# Minibinder variants against a bacterial HMA domain-containing protein

This site on a bacterial HMA domain-containing protein combines two kinds of chemistry. Its helices and a neighbouring loop expose leucine, valine, isoleucine and phenylalanine, while acidic and polar side chains line the edge. A binder has to cover the nonpolar surface and still leave those charges with water or a partner.

Target sequence: MGIIEVDIFSEDVDSPEHDVAASFKDLLEEVAEQYKCHLTHFDVQRGMVSFSFDDDELTAKILKILRTGEGDISKSPE

Starting minibinder, 84 residues: SPPRRLVRAAVRFARKMVESMRKQEDEIEFELEAEVDDENLEAEIKMKAKARGKNRKRALAFLRIIRFLLRFLKGEIERRKNNQ

Predicted structure:
């Protein structure tokens, strides 16, 4: 498992220091703390967020939950 | 307490995400209600959001992330109850 990428911000969010991106990073750090791991990568590029944890189990769980939305919601059966 | 910090972080992110989407003149009606019961280690977040136009995809991704966090928090609380 590697880096998780999610297209969730508007294109003007192009820095991890942007207010909304920093808030998301804080949230991910809280998730990592509760799962007893660390946030090892966090970057934002034109609204696309990429991040990773040093725990493959947490990474897999996040990917599984995001899977239906990441590819295309209209393509996945509900 | 760790569950409260997670809920606060989720609420903070949700409010800032709504603000970010509104800057694009795509209006979003957002209602967020969060409740944490430390005595029973329960957490409940009720969220209602409507979005139009180009921000619809982002709003749906945002809702999935919040839904994930609620499931994660609920799962951790259930684990603690089962481990007595």
């Amino acid at each position: 498992m590697g880096i998780i990428e999610v297209d969730i911000f508007s294109e003007d969010v192009d820095s991890p220091e942007h207010d909304v991106a920093a808030s998301f990073k804080d949230l991910l750090e809280e998730v990592a703390e509760q799962y007893k791991c660390h946030l090892t990568h966090f970057d934002v590029q034109r609204g696309m967020v990429s991040f990773s944890f040093d725990d493959d189990e947490l990474t897999a769980k996040i990917l599984k939950i995001l899977r239906t939305g990441e590819g295309d919601i209209s393509k996945s059966p509900e | 307490s760790p569950p409260r910090r997670l809920v606060r972080a989720a609420v903070r992110f949700a409010r800032k995400m709504v603000e970010s989407m509104r800057k694009q003149e795509d209006e979003i009606e957002f209602e967020l209600e969060a409740e944490v019961d430390d005595e029973n280690l329960e957490a409940e977040i009720k969220m209602k959001a409507k979005a139009r136009g180009k921000n619809r995809k982002r709003a749906l991704a945002f809702l999935r992330i919040i839904r994930f966090l609620l499931r994660f928090l609920k799962g951790e609380i259930e684990r603690r109850k089962n481990n007595q």

All structures here are predictions, and every outcome comes from scoring their interfaces rather than from measurement. Each round edits the baseline, the best-ranked design so far.

## Round 1: p.Phe13His + p.Lys16Gln

With p.Phe13His + p.Lys16Gln, predicted affinity is far lower, and the starting design remains the baseline. On binder helix 1, Phe13 lies against target Phe9, Val20, Ser23, Phe24 and Leu27, while Lys16 forms a salt bridge with target Asp19. The variant cannot be placed reliably. A more polar ring, the lost charge or both may be responsible.

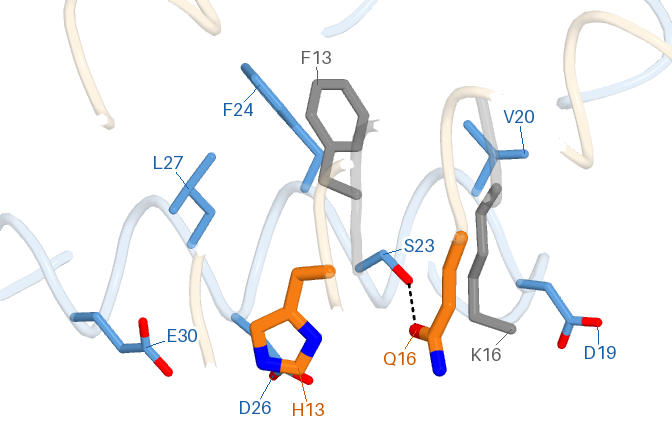
Close-up of p.Phe13His + p.Lys16Gln, with old side chains gray, new ones orange, and target residues including Asp19, Phe24 and Leu27 blue. These views use one predicted model apiece and draw its polar contacts as dashes; the text follows the consensus of the predictions, so the two can differ.

## Round 2: p.Asp38Glu + p.Phe68Gly

The pair p.Asp38Glu + p.Phe68Gly leaves predicted affinity about the same and is not kept. Binder loop position 38 has no stable target contact with either acid. On helix 2, glycine gives up the ring's packing against target Ile62 and Ile65, but binder Phe72 now reaches that Ile65, which may compensate.

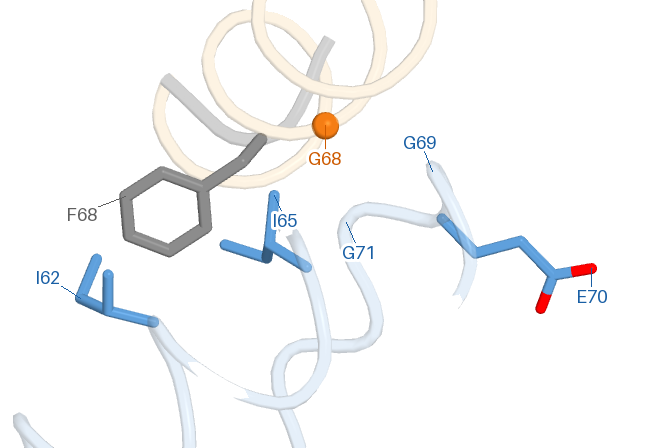
The p.Phe68Gly edit beside target Ile62, Ile65 and Gly69.

## Round 3: p.Phe13Tyr + p.Leu69Tyr

After p.Phe13Tyr + p.Leu69Tyr, the design is much less likely to bind, by the model, so the baseline stands. Binder Leu69 rests on target Leu27 and Val31, sharing Leu27 with binder Phe13. No dependable complex emerges for the variant. Added hydroxyls and bulk may suit this nonpolar surface poorly, though neither edit is tested alone.

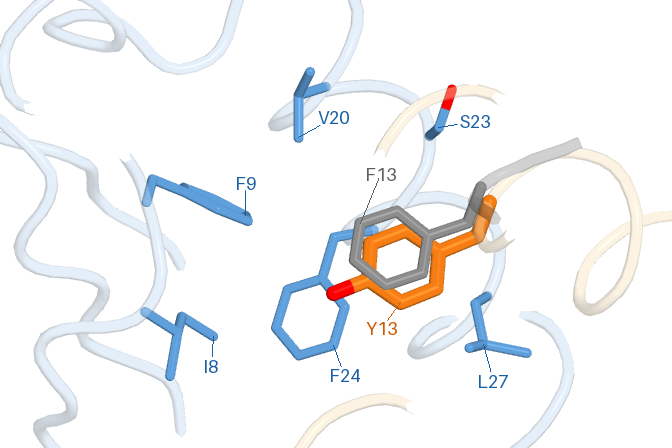
The p.Phe13Tyr edit with target Phe9, Phe24 and Leu27.

## Round 4: p.Ala9Glu + p.Ala61Ser

Introducing p.Ala9Glu + p.Ala61Ser makes no clear difference to predicted affinity, and the baseline stays. Binder Glu9 keeps alanine's contact with target Leu27 but brings a negative charge near target Asp26. Binder position 61, previously out of contact, grazes target Val6 and Asp7. New packing elsewhere, including binder Phe62 on target Ile8, may offset any repulsion.

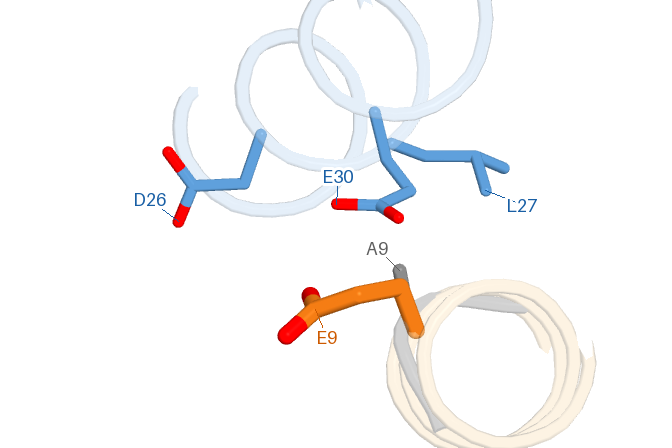
The p.Ala9Glu edit near target Asp26, Leu27 and Glu30.

## Round 5: p.Arg5Lys + p.Ser20Glu

The variant p.Arg5Lys + p.Ser20Glu is about level by the score and is set aside. Binder Arg5 forms salt bridges with target Glu30 and Glu33, whereas lysine only lies against Glu30. The longer binder Glu20 packs against target Val13 and Val20, which serine merely brushes. The loss and gain may cancel.

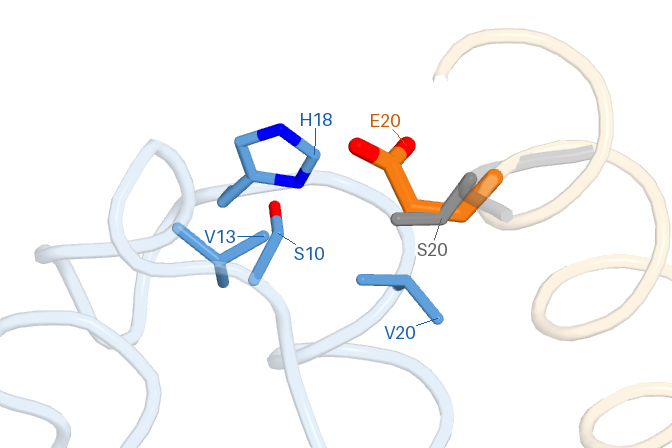
The p.Ser20Glu edit among target Ser10, Val13, His18 and Val20.

## Round 6: p.Met17Glu + p.Leu69Glu

With p.Met17Glu + p.Leu69Glu, predicted affinity decreases sharply, and both edits are dropped. Binder Met17 covers target Ile8, Phe9 and Val20, and binder Leu69 covers target Leu27 and Val31. The variant's placement is uncertain, plausibly because burying a carboxylate against nonpolar side chains strips its water without supplying a partner.

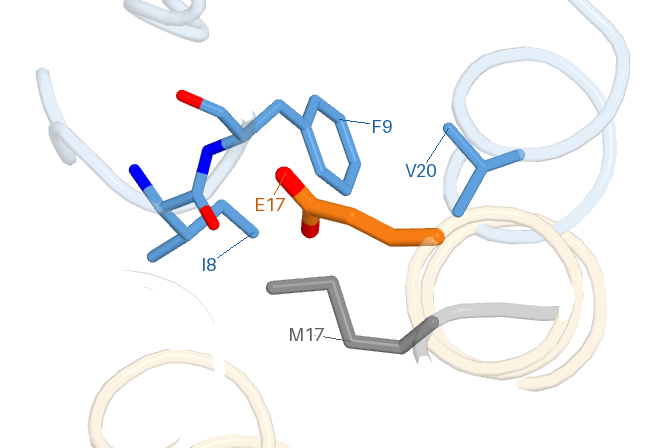
The p.Met17Glu edit, laid onto the baseline's pose, with target Ile8, Phe9 and Val20.

## Round 7: p.Phe62Lys

The single edit p.Phe62Lys increases predicted affinity greatly and gives the new baseline. On binder helix 2, Phe62 has no stable target contact, and lysine only skims target Ile8, Phe9 and Ser10. The pose shifts, however. Binder Ala10 meets target Leu27, binder Arg64 pairs with target Asp72, and binder Arg58 loses its hold on target Ile8 and Phe9. The benefit may come from this repositioning, since lysine's own contacts do not explain it.

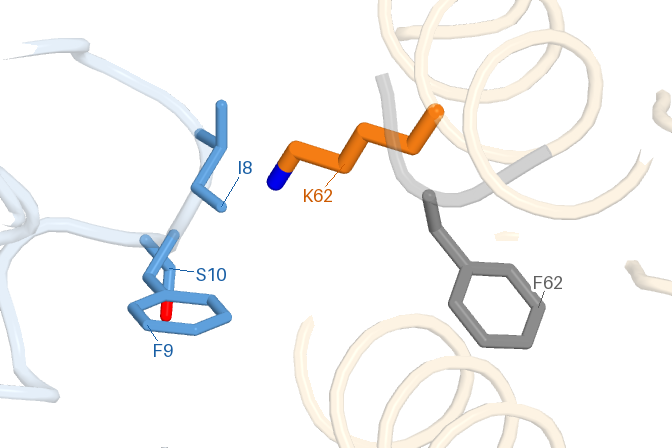
The p.Phe62Lys edit next to target Ile8, Phe9 and Ser10.

## Round 8: p.Phe13Thr + p.Phe68Gln

For p.Phe13Thr + p.Phe68Gln, predicted affinity is essentially unchanged, and neither edit is adopted. Binder Thr13 loses the ring's contacts with target Phe9 and Leu27, but keeps Phe24 and hydrogen bonds to the side chain and backbone of Ser23. Those bonds may make up for the lost packing. Binder Gln68 only brushes target Thr68, where phenylalanine packs.

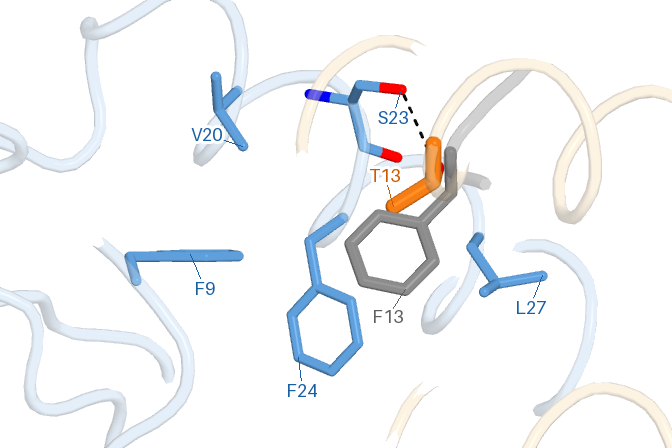
The p.Phe13Thr edit facing target Ser23, Phe24 and Leu27.

## Round 9: p.Phe68Gly + p.Glu76Ile

Combining p.Phe68Gly + p.Glu76Ile gives higher predicted affinity, and both edits enter the baseline. Binder Glu76 touches and hydrogen bonds to target Tyr35, while isoleucine packs against both Gln34 and Tyr35. Binder Gly68 gives up packing on target Thr68. A nonpolar partner may suit the tyrosine ring better. Glycine's neutral showing in round 2 fits that reading, but comes from a different background and does not isolate either edit.

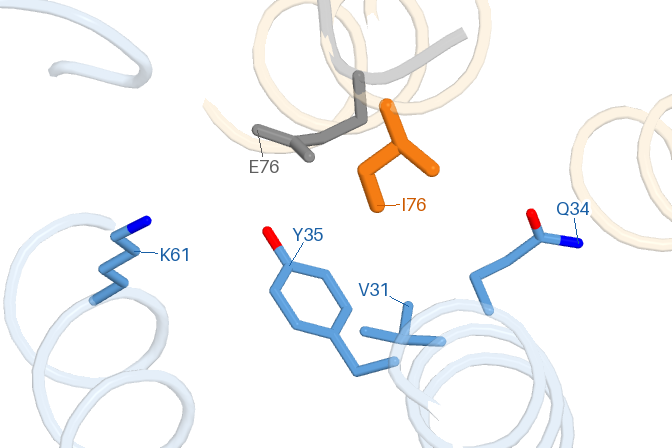
The p.Glu76Ile edit with target Val31, Gln34, Tyr35 and Lys61.

## Round 10: p.Phe13Ser

On its own, p.Phe13Ser is inferior by the score, so the binder keeps Phe13. Serine still touches target Ser23 and Leu27 but loses Phe9, Val20 and Phe24. It also lacks the hydrogen bonds that threonine makes in round 8, which suggests that shrinking this side chain is costly unless something replaces its packing.

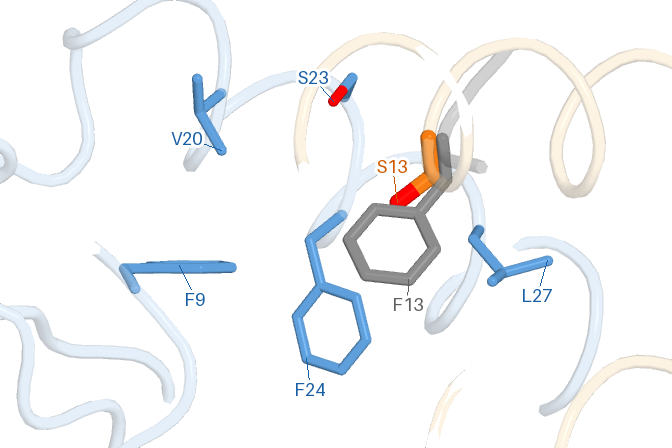
The p.Phe13Ser edit among target Phe9, Val20, Ser23, Phe24 and Leu27.

## Round 11: p.Pro2Arg + p.Leu73Val

With p.Pro2Arg + p.Leu73Val, the design is more likely to bind, by the model, and becomes the baseline. Binder position 2 only grazes target Gln34 either way, and binder Val73 touches target Leu27 less than leucine does. The gains lie elsewhere: binder Ser1 makes a backbone hydrogen bond with target Glu33, and binder Arg5 and Ala10 pack against target Glu30 and Leu27, respectively. Either edit might help helix 1 settle.

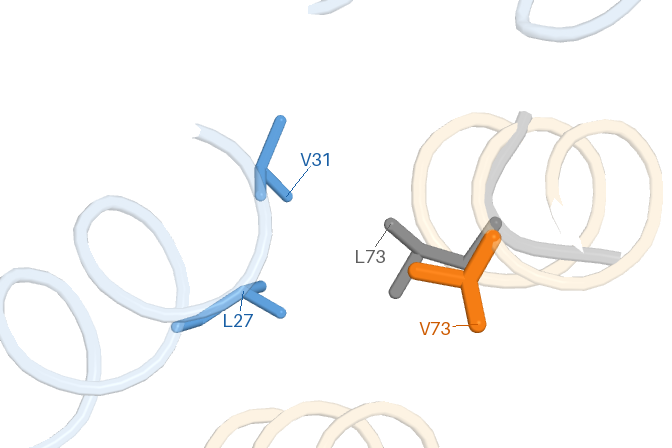
The p.Leu73Val edit beside target Leu27 and Val31.

## Round 12: p.Arg2Ser + p.Lys16His

Under p.Arg2Ser + p.Lys16His, predicted affinity holds roughly steady, and the baseline is retained. Binder Ser2, like arginine, hardly reaches target Gln34. Binder His16 loses lysine's salt bridge to target Asp19 but stays against Asp19 and Val20 and adds Ser23, perhaps trading charge pairing for packing.

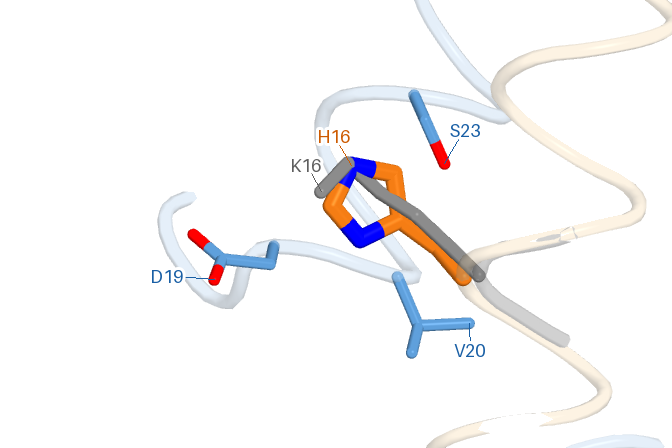
The p.Lys16His edit near target Asp19, Val20 and Ser23.

## Round 13: p.Leu6Ile + p.Ile65Thr

The pair p.Leu6Ile + p.Ile65Thr roughly ties by the score and is not carried forward. Binder Ile6 keeps target Glu30 and Val31 but loses Gln34. Binder Thr65, branched like isoleucine, preserves the packing on target Leu66 and adds a hydrogen bond to its backbone, which may explain why a hydroxyl is tolerated.

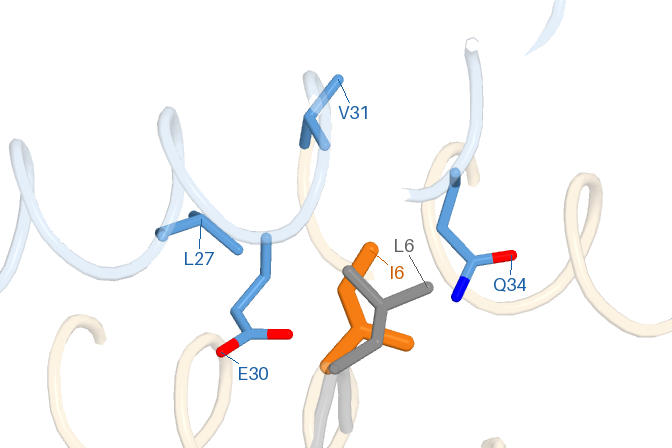
The p.Leu6Ile edit with target Glu30, Val31 and Gln34.

## Round 14: p.Val73Trp + p.Arg80Asn

The edits p.Val73Trp + p.Arg80Asn give much lower predicted affinity and are discarded. Binder Trp73 packs against target Leu27 and Val31, where valine makes little contact, and binder Asn80 retains arginine's hydrogen bond to target Gln34. Meanwhile binder Leu6 loses target Val31 and binder Ala10 loses target Leu27. The large indole may crowd helix 1 away, though an effect of Asn80 cannot be excluded.

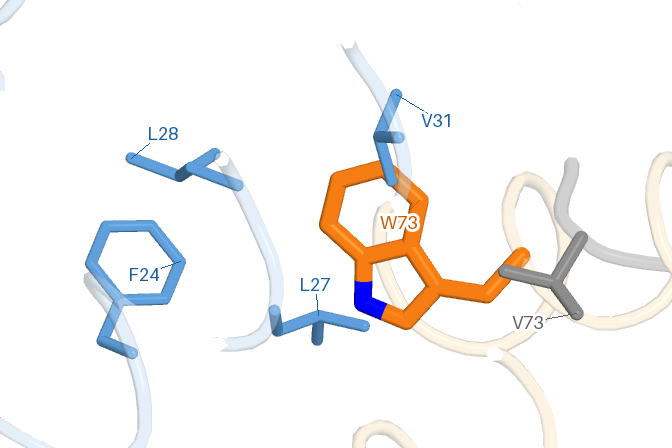
The p.Val73Trp edit by target Phe24, Leu27, Leu28 and Val31.

## Round 15: p.Pro3Glu + p.Ala59Val

With p.Pro3Glu + p.Ala59Val, predicted affinity decreases, leaving the baseline in place. Binder Glu3 lightly touches target Gln34, where proline has no stable contact, and binder position 59 stays off the interface. Binder Ser1 loses its bond to target Glu33 and binder Phe72 loses target Leu58, but other contacts appear, so the cause is unclear.

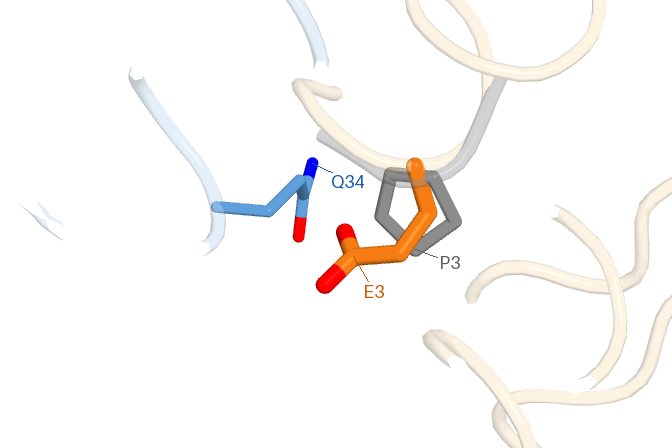
The p.Pro3Glu edit next to target Gln34.

## Round 16: p.Leu69Val + p.Ile76Met

The variant p.Leu69Val + p.Ile76Met is far inferior by the score and is not kept. In this baseline, binder Leu69 packs against target Ile65, which the shorter valine scarcely reaches. Binder Met76 keeps target Tyr35 but exchanges Gln34 for Val31, while binder Leu6 loses that valine. Lost reach at 69 and competition from 76 are both plausible causes.

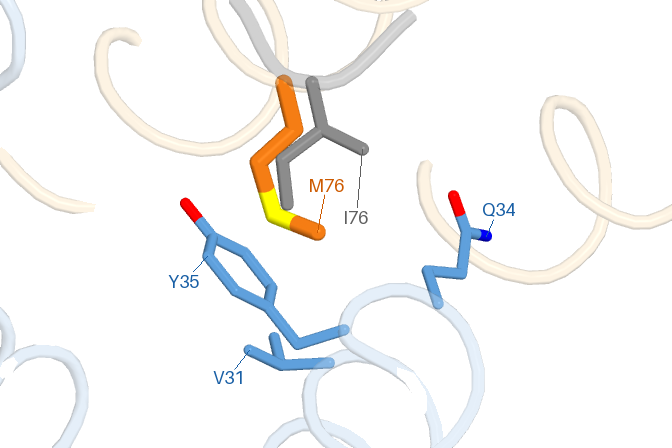
The p.Ile76Met edit with target Val31, Gln34 and Tyr35.

## Final design: p.Pro2Arg + p.Phe62Lys + p.Phe68Gly + p.Leu73Val + p.Glu76Ile

The round 11 design ranks best overall, with a confidently modelled interface and far higher predicted affinity than the start.

Final sequence: SRPRRLVRAAVRFARKMVESMRKQEDEIEFELEAEVDDENLEAEIKMKAKARGKNRKRALAKLRIIRGLLRFVKGIIERRKNNQ

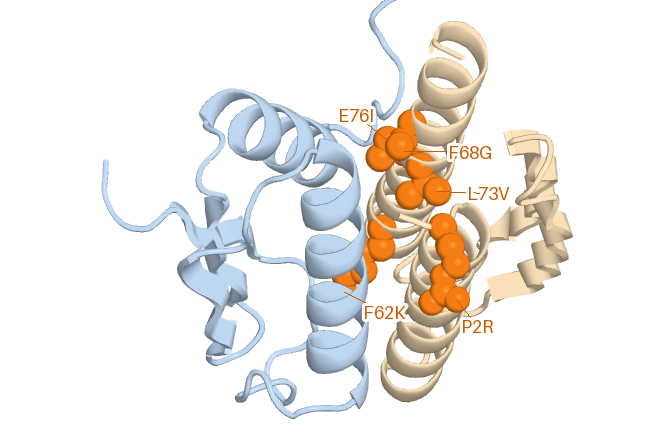
The whole final complex, with the target pale blue, the binder pale orange, and side chains that differ from the start as orange spheres.

## What this target wants

The predictions favor a nonpolar core spread over two binder helices. On helix 1, Leu6, Ala9, Ala10, Phe13 and Met17 cover target Phe9, Val20, Phe24, Leu27 and Val31. On helix 2, Ile65, Leu69, Phe72 and Ile76 cover target Tyr35, Leu58, Ile62, Ile65 and Leu66. Threonine appears tolerable at binder positions 13 and 65, where it finds hydrogen bonds.

At the edge, binder Arg5, Arg12 and Lys16 pair with the target's acids, although variants lacking the bridges at 5 or 16 rank about the same. Lysine is strongly favored over phenylalanine at binder position 62, and small residues suffice at 68 and 73.

The predictions disfavor serine at binder position 13. On the weaker evidence of paired edits, they also argue against histidine or tyrosine at 13, acids at 17 and 69, tyrosine or valine at 69, tryptophan at 73 and methionine at 76.